Interface edits in a minibinder designed against nicotinamide-nucleotide adenylyltransferase

The target was nicotinamide-nucleotide adenylyltransferase from Pyrococcus abyssi, an enzyme of NAD biosynthesis. The site consisted mainly of a loop and an adjoining helix, bearing both hydrophobic and polar side chains. All structures and effects on binding described here were computed by structure prediction, and none was measured experimentally.

Target sequence: MIRGLFVGRFQPVHKGHIKALEFVFSQVDEVIIGIGSAQASHTLKNPFTTGERMEMLIRAIEEAGFKKRYYLVPLPDINFNAIWVPYVESMVPKFHVVFTGNSLVAQLFRERGYKVVVQPMFRKDILSATEIRRRMIAGEPWEDLVPKSVVEYIKEIKGVERLRNLATNLESSEKELQAPIRIPEF

Starting minibinder, 90 residues: SSGNFPYSLPEAELDSLFDPETGLLDFDKFERALRRAARSLSDSQLYDVAGQVLVEMIRRMKEHGRSPQEIQEAARRGTAIEEEVLREKQ

Modelled complex:
Amino acid sequence: MIRGLFVGRFQPVHKGHIKALEFVFSQVDEVIIGIGSAQASHTLKNPFTTGERMEMLIRAIEEAGFKKRYYLVPLPDINFNAIWVPYVESMVPKFHVVFTGNSLVAQLFRERGYKVVVQPMFRKDILSATEIRRRMIAGEPWEDLVPKSVVEYIKEIKGVERLRNLATNLESSEKELQAPIRIPEF
Amino acid sequence: SSGNFPYSLPEAELDSLFDPETGLLDFDKFERALRRAARSLSDSQLYDVAGQVLVEMIRRMKEHGRSPQEIQEAARRGTAIEEEVLREKQ
């Protein structure tokens, strides 16, 4: 039995994430989905709570028809790269391979002896959470970049309204300073 | 597992920072040790010492069945101590 680790912020989960997960699920028996920056919400870069991101992922995975077992594990940030992999190991079941498009994440896991598979970047020019959030704020079409069930959920929680309100609030709109170690947006 | 840090504390000094019965890190001792080290060590060496101690803390907490939440909070606390000592060093 082989278990893979896949980490992202999912702010929100989008079709690019699902394409990457399709590859991950094809390579392993079980998947640990680590939700990075789990402590963060209600900011321009992290508008959704971990609970909301979990719901989005559950809906997206069901819509995609992935049948293998997976885990959703919140991974709060920590400002110390040298201890980050042991930190992750303490929070998740044993895993054998890491899938990532982030060079720092890849290096940290490789230095700890893990097999790391660098993921293809599918349509990253428009399939990024940063671009999707920008479109939500600007009133530009974003729904086709996101799984339909996730679009429905974002509308149910009034997520676009939340993001636009954050963008007009001077206290929240400028400096979203997270931990120095950032789970890459993908 | 690793304590593969370029600069590290001797094993006896490392062990002295932990409660022998509970395996928990004594954060006051840790902070004092870092402040003493900061007087003579480079920033990189101080980082290595803090990393060594916190990796060992996580390992011992896991061995003692501590919850992921407890380990997370301890790791955040230890990181904050290193950041403060480093900030004050300059």
């Amino acid at each position: 039995m082989i278990r893979g680790l896949f980490v992202g912020r999912f702010q929100p989960v989008h079709k690019g994430h699902i394409k990457a997960l399709e590859f991950v699920f094809s390579q392993v028996d079980e998947v640990i989905i680590g939700i990075g920056s789990a402590q963060a919400s209600h900011t321009l870069k992290n508008p959704f709570t971990t609970g909301e991101r979990m719901e989005m992922l559950i809906r997206a995975i069901e819509e995609a028809g992935f049948k293998k077992r997976y885990y959703l594990v919140p991974l709060p940030d920590i400002n110390f790269n040298a201890i980050w992999v042991p930190y992750v190991e303490s929070m998740v079941p044993k895993f054998h391979v890491v899938f990532t498009g982030n060079s720092l994440v890849a290096q940290l896991f490789r230095e700890r002896g893990y097999k790391v598979v660098v993921q293809p970047m599918f349509r990253k020019d428009i399939l990024s959470a940063t671009e999707i959030r920008r479109r939500m704020i600007a009133g530009e079409p974003w729904e086709d970049l996101v799984p339909k069930s996730v679009v429905e959920y974002i509308k149910e929680i009034k997520g676009v309204e939340r993001l636009r309100n954050l963008a007009t609030n001077l206290e929240s709109s400028e400096k979203e300073l997270q931990a120095p170690i950032r789970i890459p947006e993908f | 597992s690793s304590g593969n840090f370029p600069y590290s504390l001797p094993e006896a000094e490392l062990d002295s920072l932990f409660d022998p019965e509970t395996g928990l890190l004594d954060f006051d001792k840790f902070e004092r040790a870092l402040r003493r080290a900061a007087r003579s060590l480079s920033d990189s060496q101080l980082y290595d010492v803090a990393g060594q101690v916190l990796v060992e803390m996580i390992r011992r907490m896991k061995e003692h069945g501590r919850s992921p939440q407890e380990i997370q909070e301890a790791a955040r606390r230890g990181t904050a101590i290193e950041e403060e000592v480093l900030r004050e060093k300059q």

The binder met the site chiefly through its third and fourth helices. Every edit was made in the binder, and each variant was compared with the parent sequence, meaning the best design at that point.

Variant 1 combined p.Lys62Arg, p.Arg66Lys, p.Ala75Leu and p.Thr79Ile. Lys62 in helix 3 had grazed target Glu89, and loop residue Arg66 had no stable partner. In helix 4, Ala75 had rested on target Tyr87, and Thr79 on target Asn79 and Phe80. The variant ranked far lower and could not be placed reliably. Leucine may have been too large for the space against target Tyr87, although no edit was isolated.

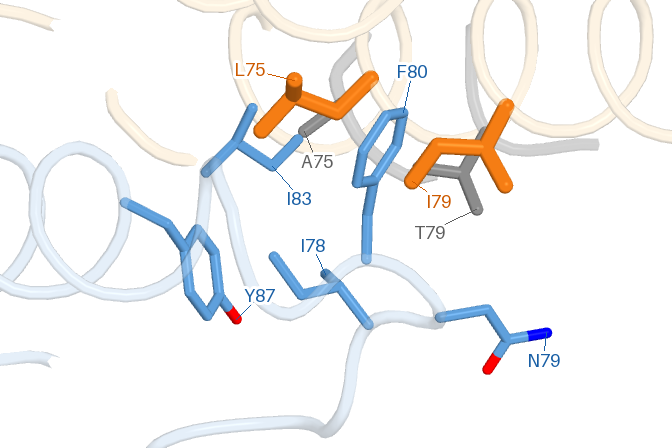
Edits p.Thr79Ile and p.Ala75Leu near target Asn79, Phe80 and Tyr87, with old side chains gray, new ones orange and target residues blue. These views use one predicted model apiece and draw its polar contacts as dashes; some don't hold up in repeat predictions, and the text doesn't count them.

Variant 2 joined p.Ala75Leu and p.Thr79Ile to p.Asp15Ser and p.Gln72Glu. Asp15 in helix 1 had made no lasting contact, whereas Gln72 in helix 4 had touched target Pro76 and Tyr87. Predicted affinity decreased sharply, and the binding mode was again uncertain. Suspicion fell on the shared edits, though a new charge beside proline and an aromatic ring could also have been costly.

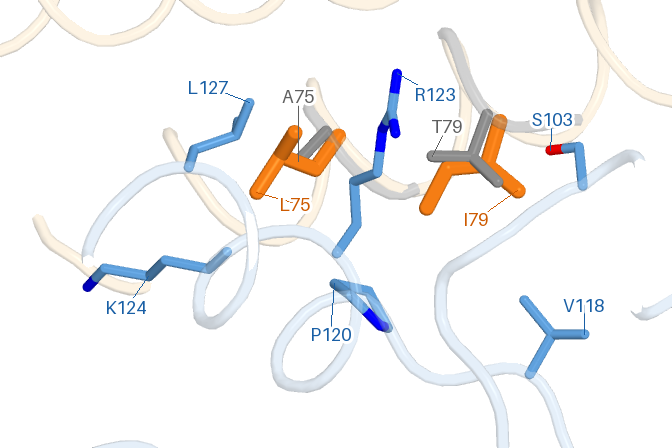
Edits p.Thr79Ile and p.Ala75Leu, with the parent overlaid on the variant, near target Val118, Pro120 and Arg123.

Variant 3 carried p.Pro68Ser and p.Ala75Tyr, at helix 4 positions that had contacted target Met91 and Tyr87, respectively. The pair was predicted to be severely damaging, leaving no dependable model of the complex. Every variant that enlarged Ala75 had fared badly, suggesting a tight space, but that edit was never made alone.

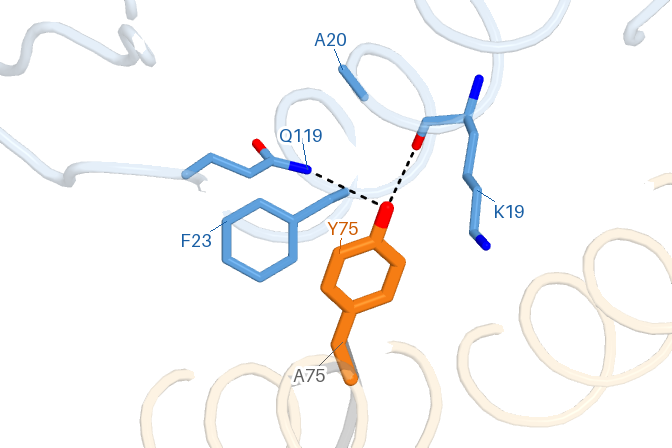
Edit p.Ala75Tyr, with the parent overlaid on the variant, near target Lys19, Phe23 and Gln119.

Variant 4 introduced only p.Gln72Leu, replacing the glutamine against target Pro76 and Tyr87. It outperformed the parent sequence in silico and was carried forward. Leucine kept those partners and reached target Ile78, probably suiting this nonpolar patch better than an amide. Binder Arg76 also gained a hydrogen bond to the backbone of target Asp77, while binder Ile71 lost contact with target Ser90.

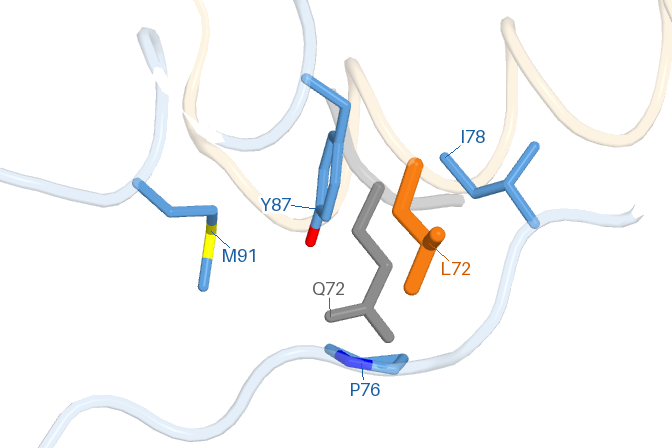
Edit p.Gln72Leu among target Pro76, Ile78, Tyr87 and Met91.

In variant 5, p.Leu72Met replaced the leucine lying on target Pro76, Ile78 and Tyr87. The edit was predicted to be tolerated, with essentially no change, and leucine was retained. Methionine kept target Tyr87 but exchanged the other partners for target Met91, which binder Pro68 no longer touched. These and other shifts across the interface apparently balanced out.

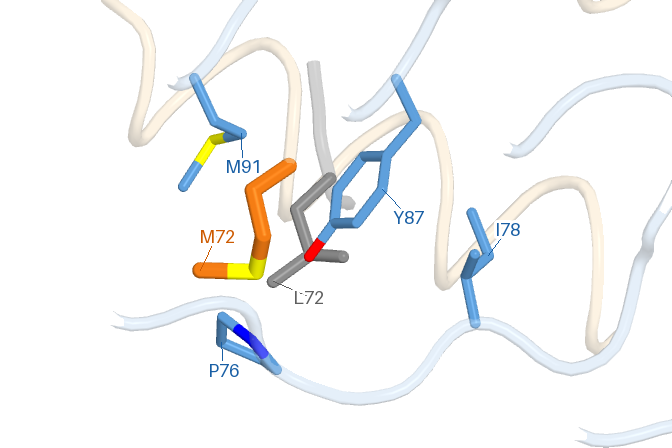
Edit p.Leu72Met among target Pro76, Ile78, Tyr87 and Met91.

Variant 6 tested p.Lys62Arg alone, where lysine now lay against target Ser90. It ranked slightly higher and became the parent sequence. Arginine contacted target Glu89 as well as Ser90 and hydrogen-bonded to the Glu89 backbone, which its longer side chain and guanidinium group may have reached more easily.

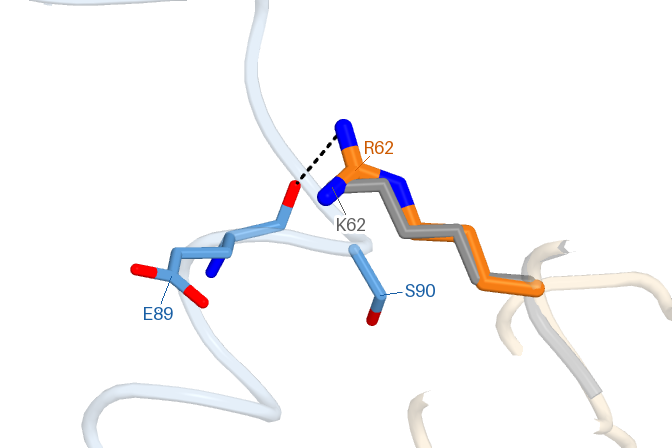
Edit p.Lys62Arg beside target Glu89 and Ser90.

Variant 7 paired p.Ala50Leu with the reversion p.Arg62Lys. Ala50 in helix 3 had sat against target Phe80, and Arg62 against target Glu89 and Ser90. The variant underperformed greatly in silico, and its placement was unreliable. Because lysine had earlier been only slightly inferior, crowding of target Phe80 by leucine was the likelier cause.

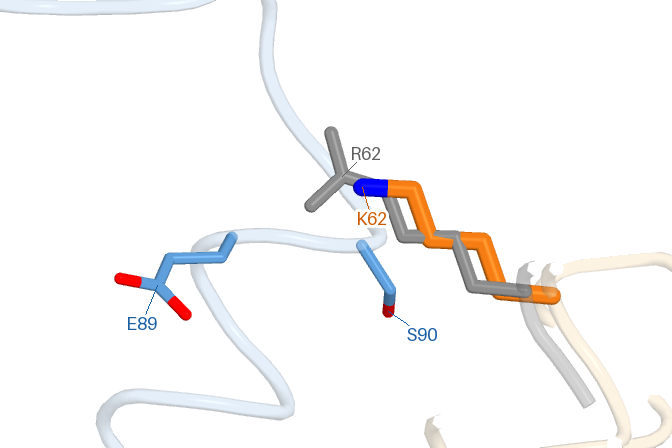
Edit p.Arg62Lys beside target Glu89 and Ser90.

Variant 8 comprised p.Ile58Tyr, p.Arg62His, p.Ile71Thr and p.Glu82Met. In helix 3, Ile58 had covered target Ile83 and Pro86, and Arg62 had bonded to target Glu89. In helix 4, Ile71 had touched target Tyr87, and Glu82 target Phe80. The set was predicted to be very harmful, and no trustworthy contacts emerged. Replacing the isoleucines may have spoiled the hydrophobic fit, but the effects could not be separated.

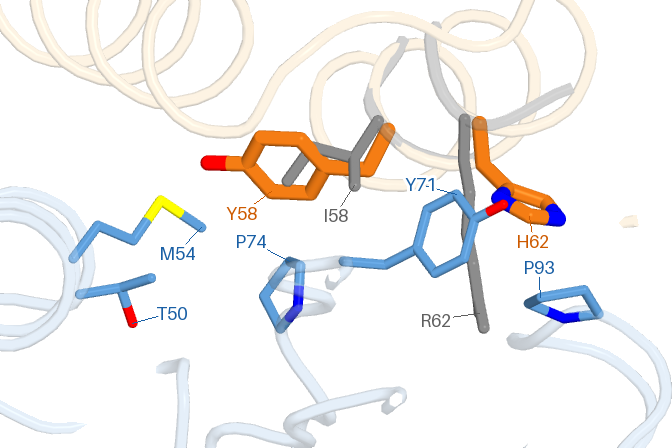
Edits p.Ile58Tyr and p.Arg62His, with the parent overlaid on the variant, near target Met54, Tyr71 and Pro74.

Variant 9 comprised p.Lys29Arg, p.Ala33Leu, p.Thr79Ile and p.Glu82Tyr. Lys29 and Ala33 in helix 2 had lacked stable target contacts, Thr79 had touched target Asn79 and Phe80, and Glu82 had also met Phe80. Predicted affinity increased, and all four edits were kept. Ile79 lay against target Ile78, Phe80 and Ile83, and Tyr82 against target Phe80, while the helix 2 positions remained unengaged. More nonpolar surface around the phenylalanine plausibly helped, though no single edit could be credited. The result also pointed away from Ile79 as the problem in variants 1 and 2.

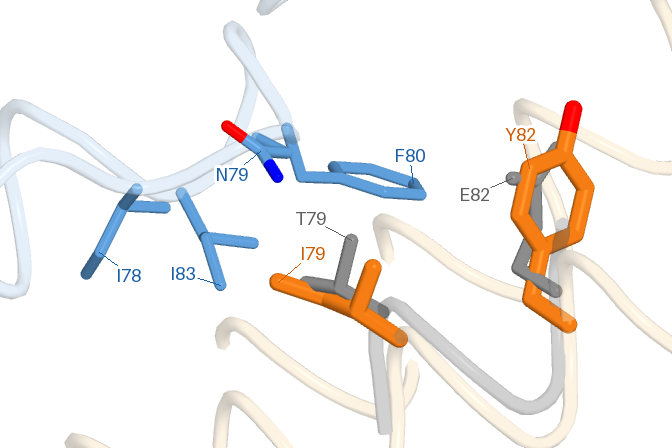
Edits p.Thr79Ile and p.Glu82Tyr near target Ile78, Asn79, Phe80 and Ile83.

Variant 10 carried p.Tyr47Trp in helix 3. The tyrosine had contacted target Phe80 and Ala82 and hydrogen-bonded to the Ala82 backbone. This variant ranked lower. Tryptophan preserved the packing but not the bond, and binder Leu54 lost target Ile83. New hydrogen bonds elsewhere apparently did not make up for the missing hydroxyl.

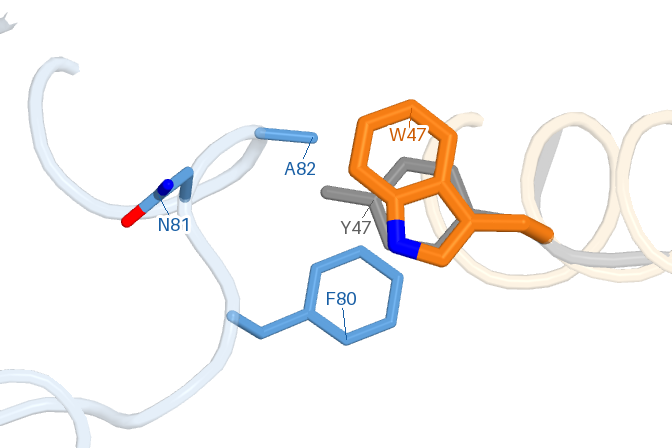
Edit p.Tyr47Trp beside target Phe80, Asn81 and Ala82.

Variant 11 altered the same tyrosine through p.Tyr47Thr and added p.Gly51Tyr, at a helix 3 glycine that had only brushed target Phe80 and Ile83. The combination was predicted to be highly damaging and gave no well-defined complex. Threonine was probably too short to reach the target backbone, and a ring at position 51 may have held the helix away.

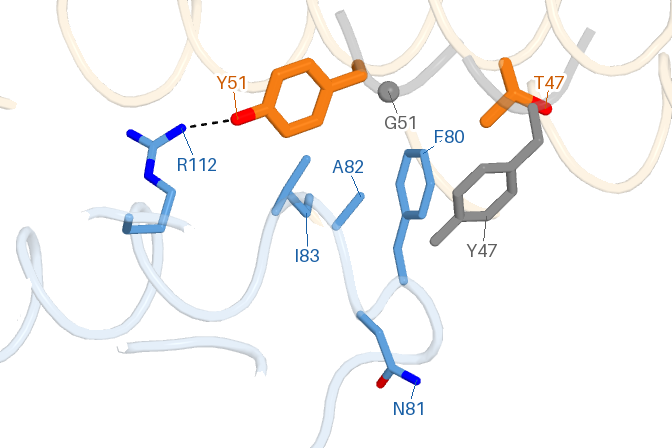
Edits p.Gly51Tyr and p.Tyr47Thr near target Phe80, Ala82 and Ile83.

Variant 12 introduced p.Met57Gln and p.Glu63Gln at helix 3 positions without persistent target contacts. The pair was predicted to be advantageous and entered the parent sequence. Neither glutamine engaged the target, although binder Leu54 gained contact with target Phe80, and binder Ile58 with target Tyr87. The contacts offered no direct explanation, and the effect may have been indirect.

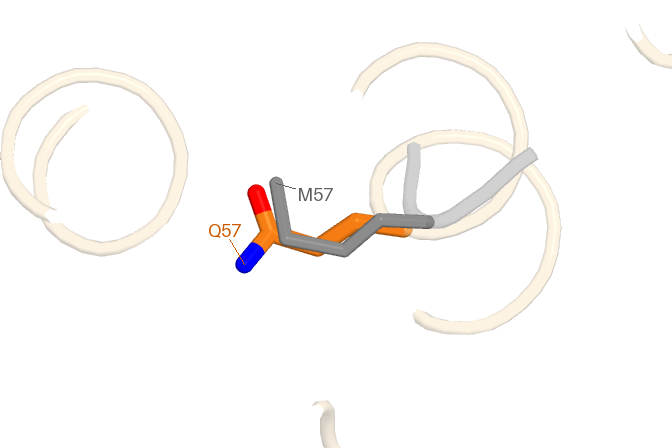
Edit p.Met57Gln, with no target residue near enough to be drawn.

Variant 13 combined p.Gly51Trp, p.Arg62Asn, p.Ile71Leu and p.Ile79Leu. Gly51 had skimmed target Phe80 and Ile83, on which Ile79 had rested. Arg62 had bonded to target Glu89, and Ile71 had touched target Ser90. Predicted affinity decreased steeply, and the binder's position was unresolved. Bulk at position 51 was again a plausible but unproven cause.

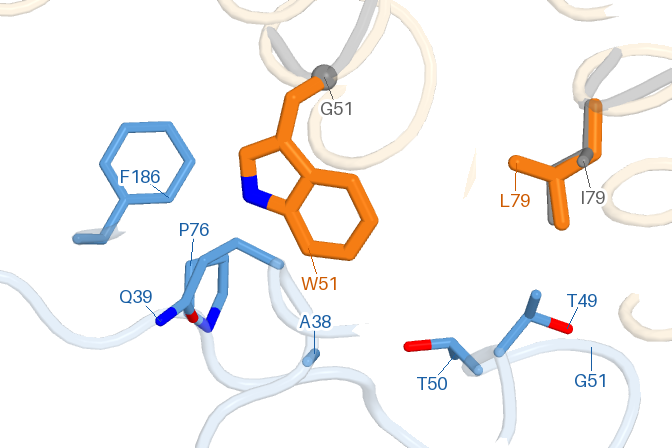
Edits p.Gly51Trp and p.Ile79Leu, with the parent overlaid on the variant, near target Gln39, Thr49 and Pro76.

Variant 14 made the single edit p.Ile79Tyr, at the isoleucine against target Phe80 and Ile83. It ranked far lower. Tyrosine kept target Phe80 and hydrogen-bonded to the backbone of target Asn79, but left target Ile83. Binder Tyr82 and Ile71 lost their previous partners, and binder Arg62 its hydrogen bond, suggesting that the larger ring shifted the interface.

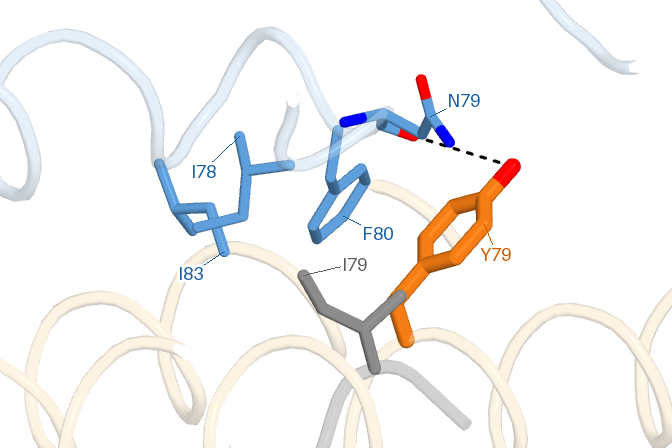
Edit p.Ile79Tyr near target Ile78, Asn79, Phe80 and Ile83.

In variant 15, p.Gly51Ala added a methyl group where glycine had lightly touched target Phe80 and Ile83. The edit was predicted to be slightly harmful. Alanine settled against target Phe80, but binder Arg62 lost its backbone bond, as though even this addition had nudged helix 3.

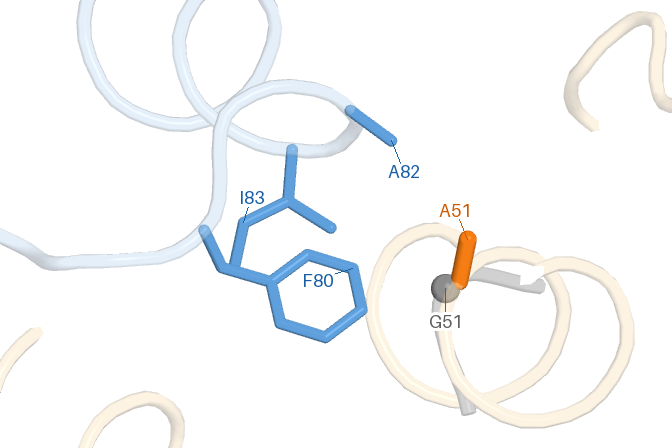
Edit p.Gly51Ala beside target Phe80, Ala82 and Ile83.

Variant 16 combined p.Gly51Ala with p.Arg62Lys, removing the arginine that had engaged target Glu89 and Ser90. It underperformed in silico. Alanine again met target Phe80, lysine scarcely reached target Glu89, and binder Ala50, Pro68 and Arg76 lost their contacts. The clearer decline than with alanine alone fitted the earlier preference for arginine.

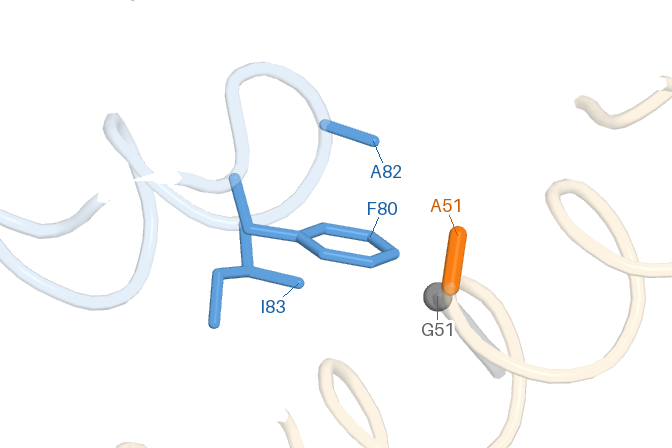
Edit p.Gly51Ala in variant 16, beside target Phe80, Ala82 and Ile83.

Variant 17 carried p.Tyr47Glu, replacing the ring that had lain on target Phe80 and Ala82 and bonded to the latter's backbone. Predicted affinity decreased. Glutamate made only marginal contact with target Phe80, and binder Arg62 traded its backbone bond for a salt bridge with target Glu89. A shorter, charged side chain presumably could replace neither the aromatic surface nor the hydrogen bond donor.

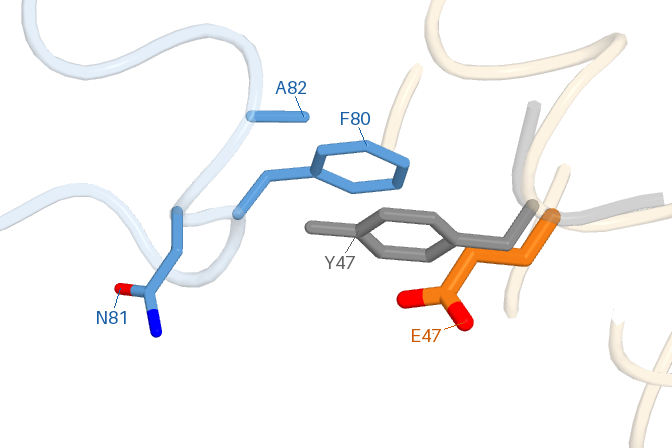
Edit p.Tyr47Glu beside target Phe80, Asn81 and Ala82.

The best design overall was variant 12, which ranked far higher than the start and had a confidently predicted interface. It carried p.Lys29Arg, p.Ala33Leu, p.Met57Gln, p.Lys62Arg, p.Glu63Gln, p.Gln72Leu, p.Thr79Ile and p.Glu82Tyr.

Final sequence: SSGNFPYSLPEAELDSLFDPETGLLDFDRFERLLRRAARSLSDSQLYDVAGQVLVEQIRRMRQHGRSPQEILEAARRGIAIYEEVLREKQ

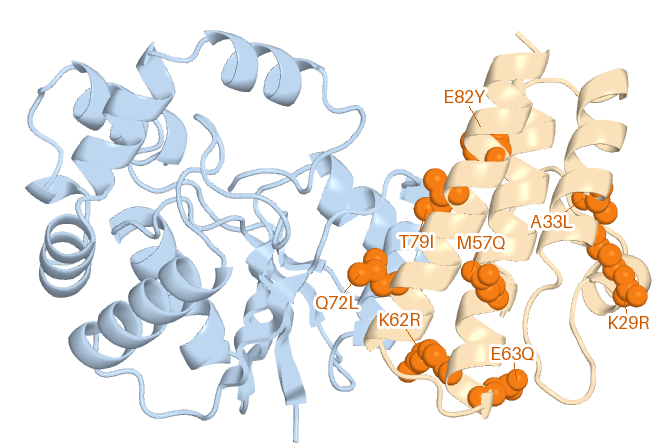
The final complex, with the target pale blue, the binder pale orange and side chains differing from the start as orange spheres.

The predictions favored a largely hydrophobic binder face over target Phe80, Ile83, Pro86 and Tyr87, built from Ala50, Leu54, Val55 and Ile58 in helix 3 and Leu72, Ile79 and Tyr82 in helix 4. Leucine or methionine suited binder position 72, and isoleucine suited position 79 far better than tyrosine. Around this patch, the preferred designs hydrogen-bonded to the target backbone, with Tyr47 reaching target Ala82, Arg62 target Glu89, and Arg76 target Asp77. The predictions argued against replacing binder Tyr47 or enlarging Gly51 and, on the weaker evidence of combined edits, against bulky residues in place of Ala50 or Ala75.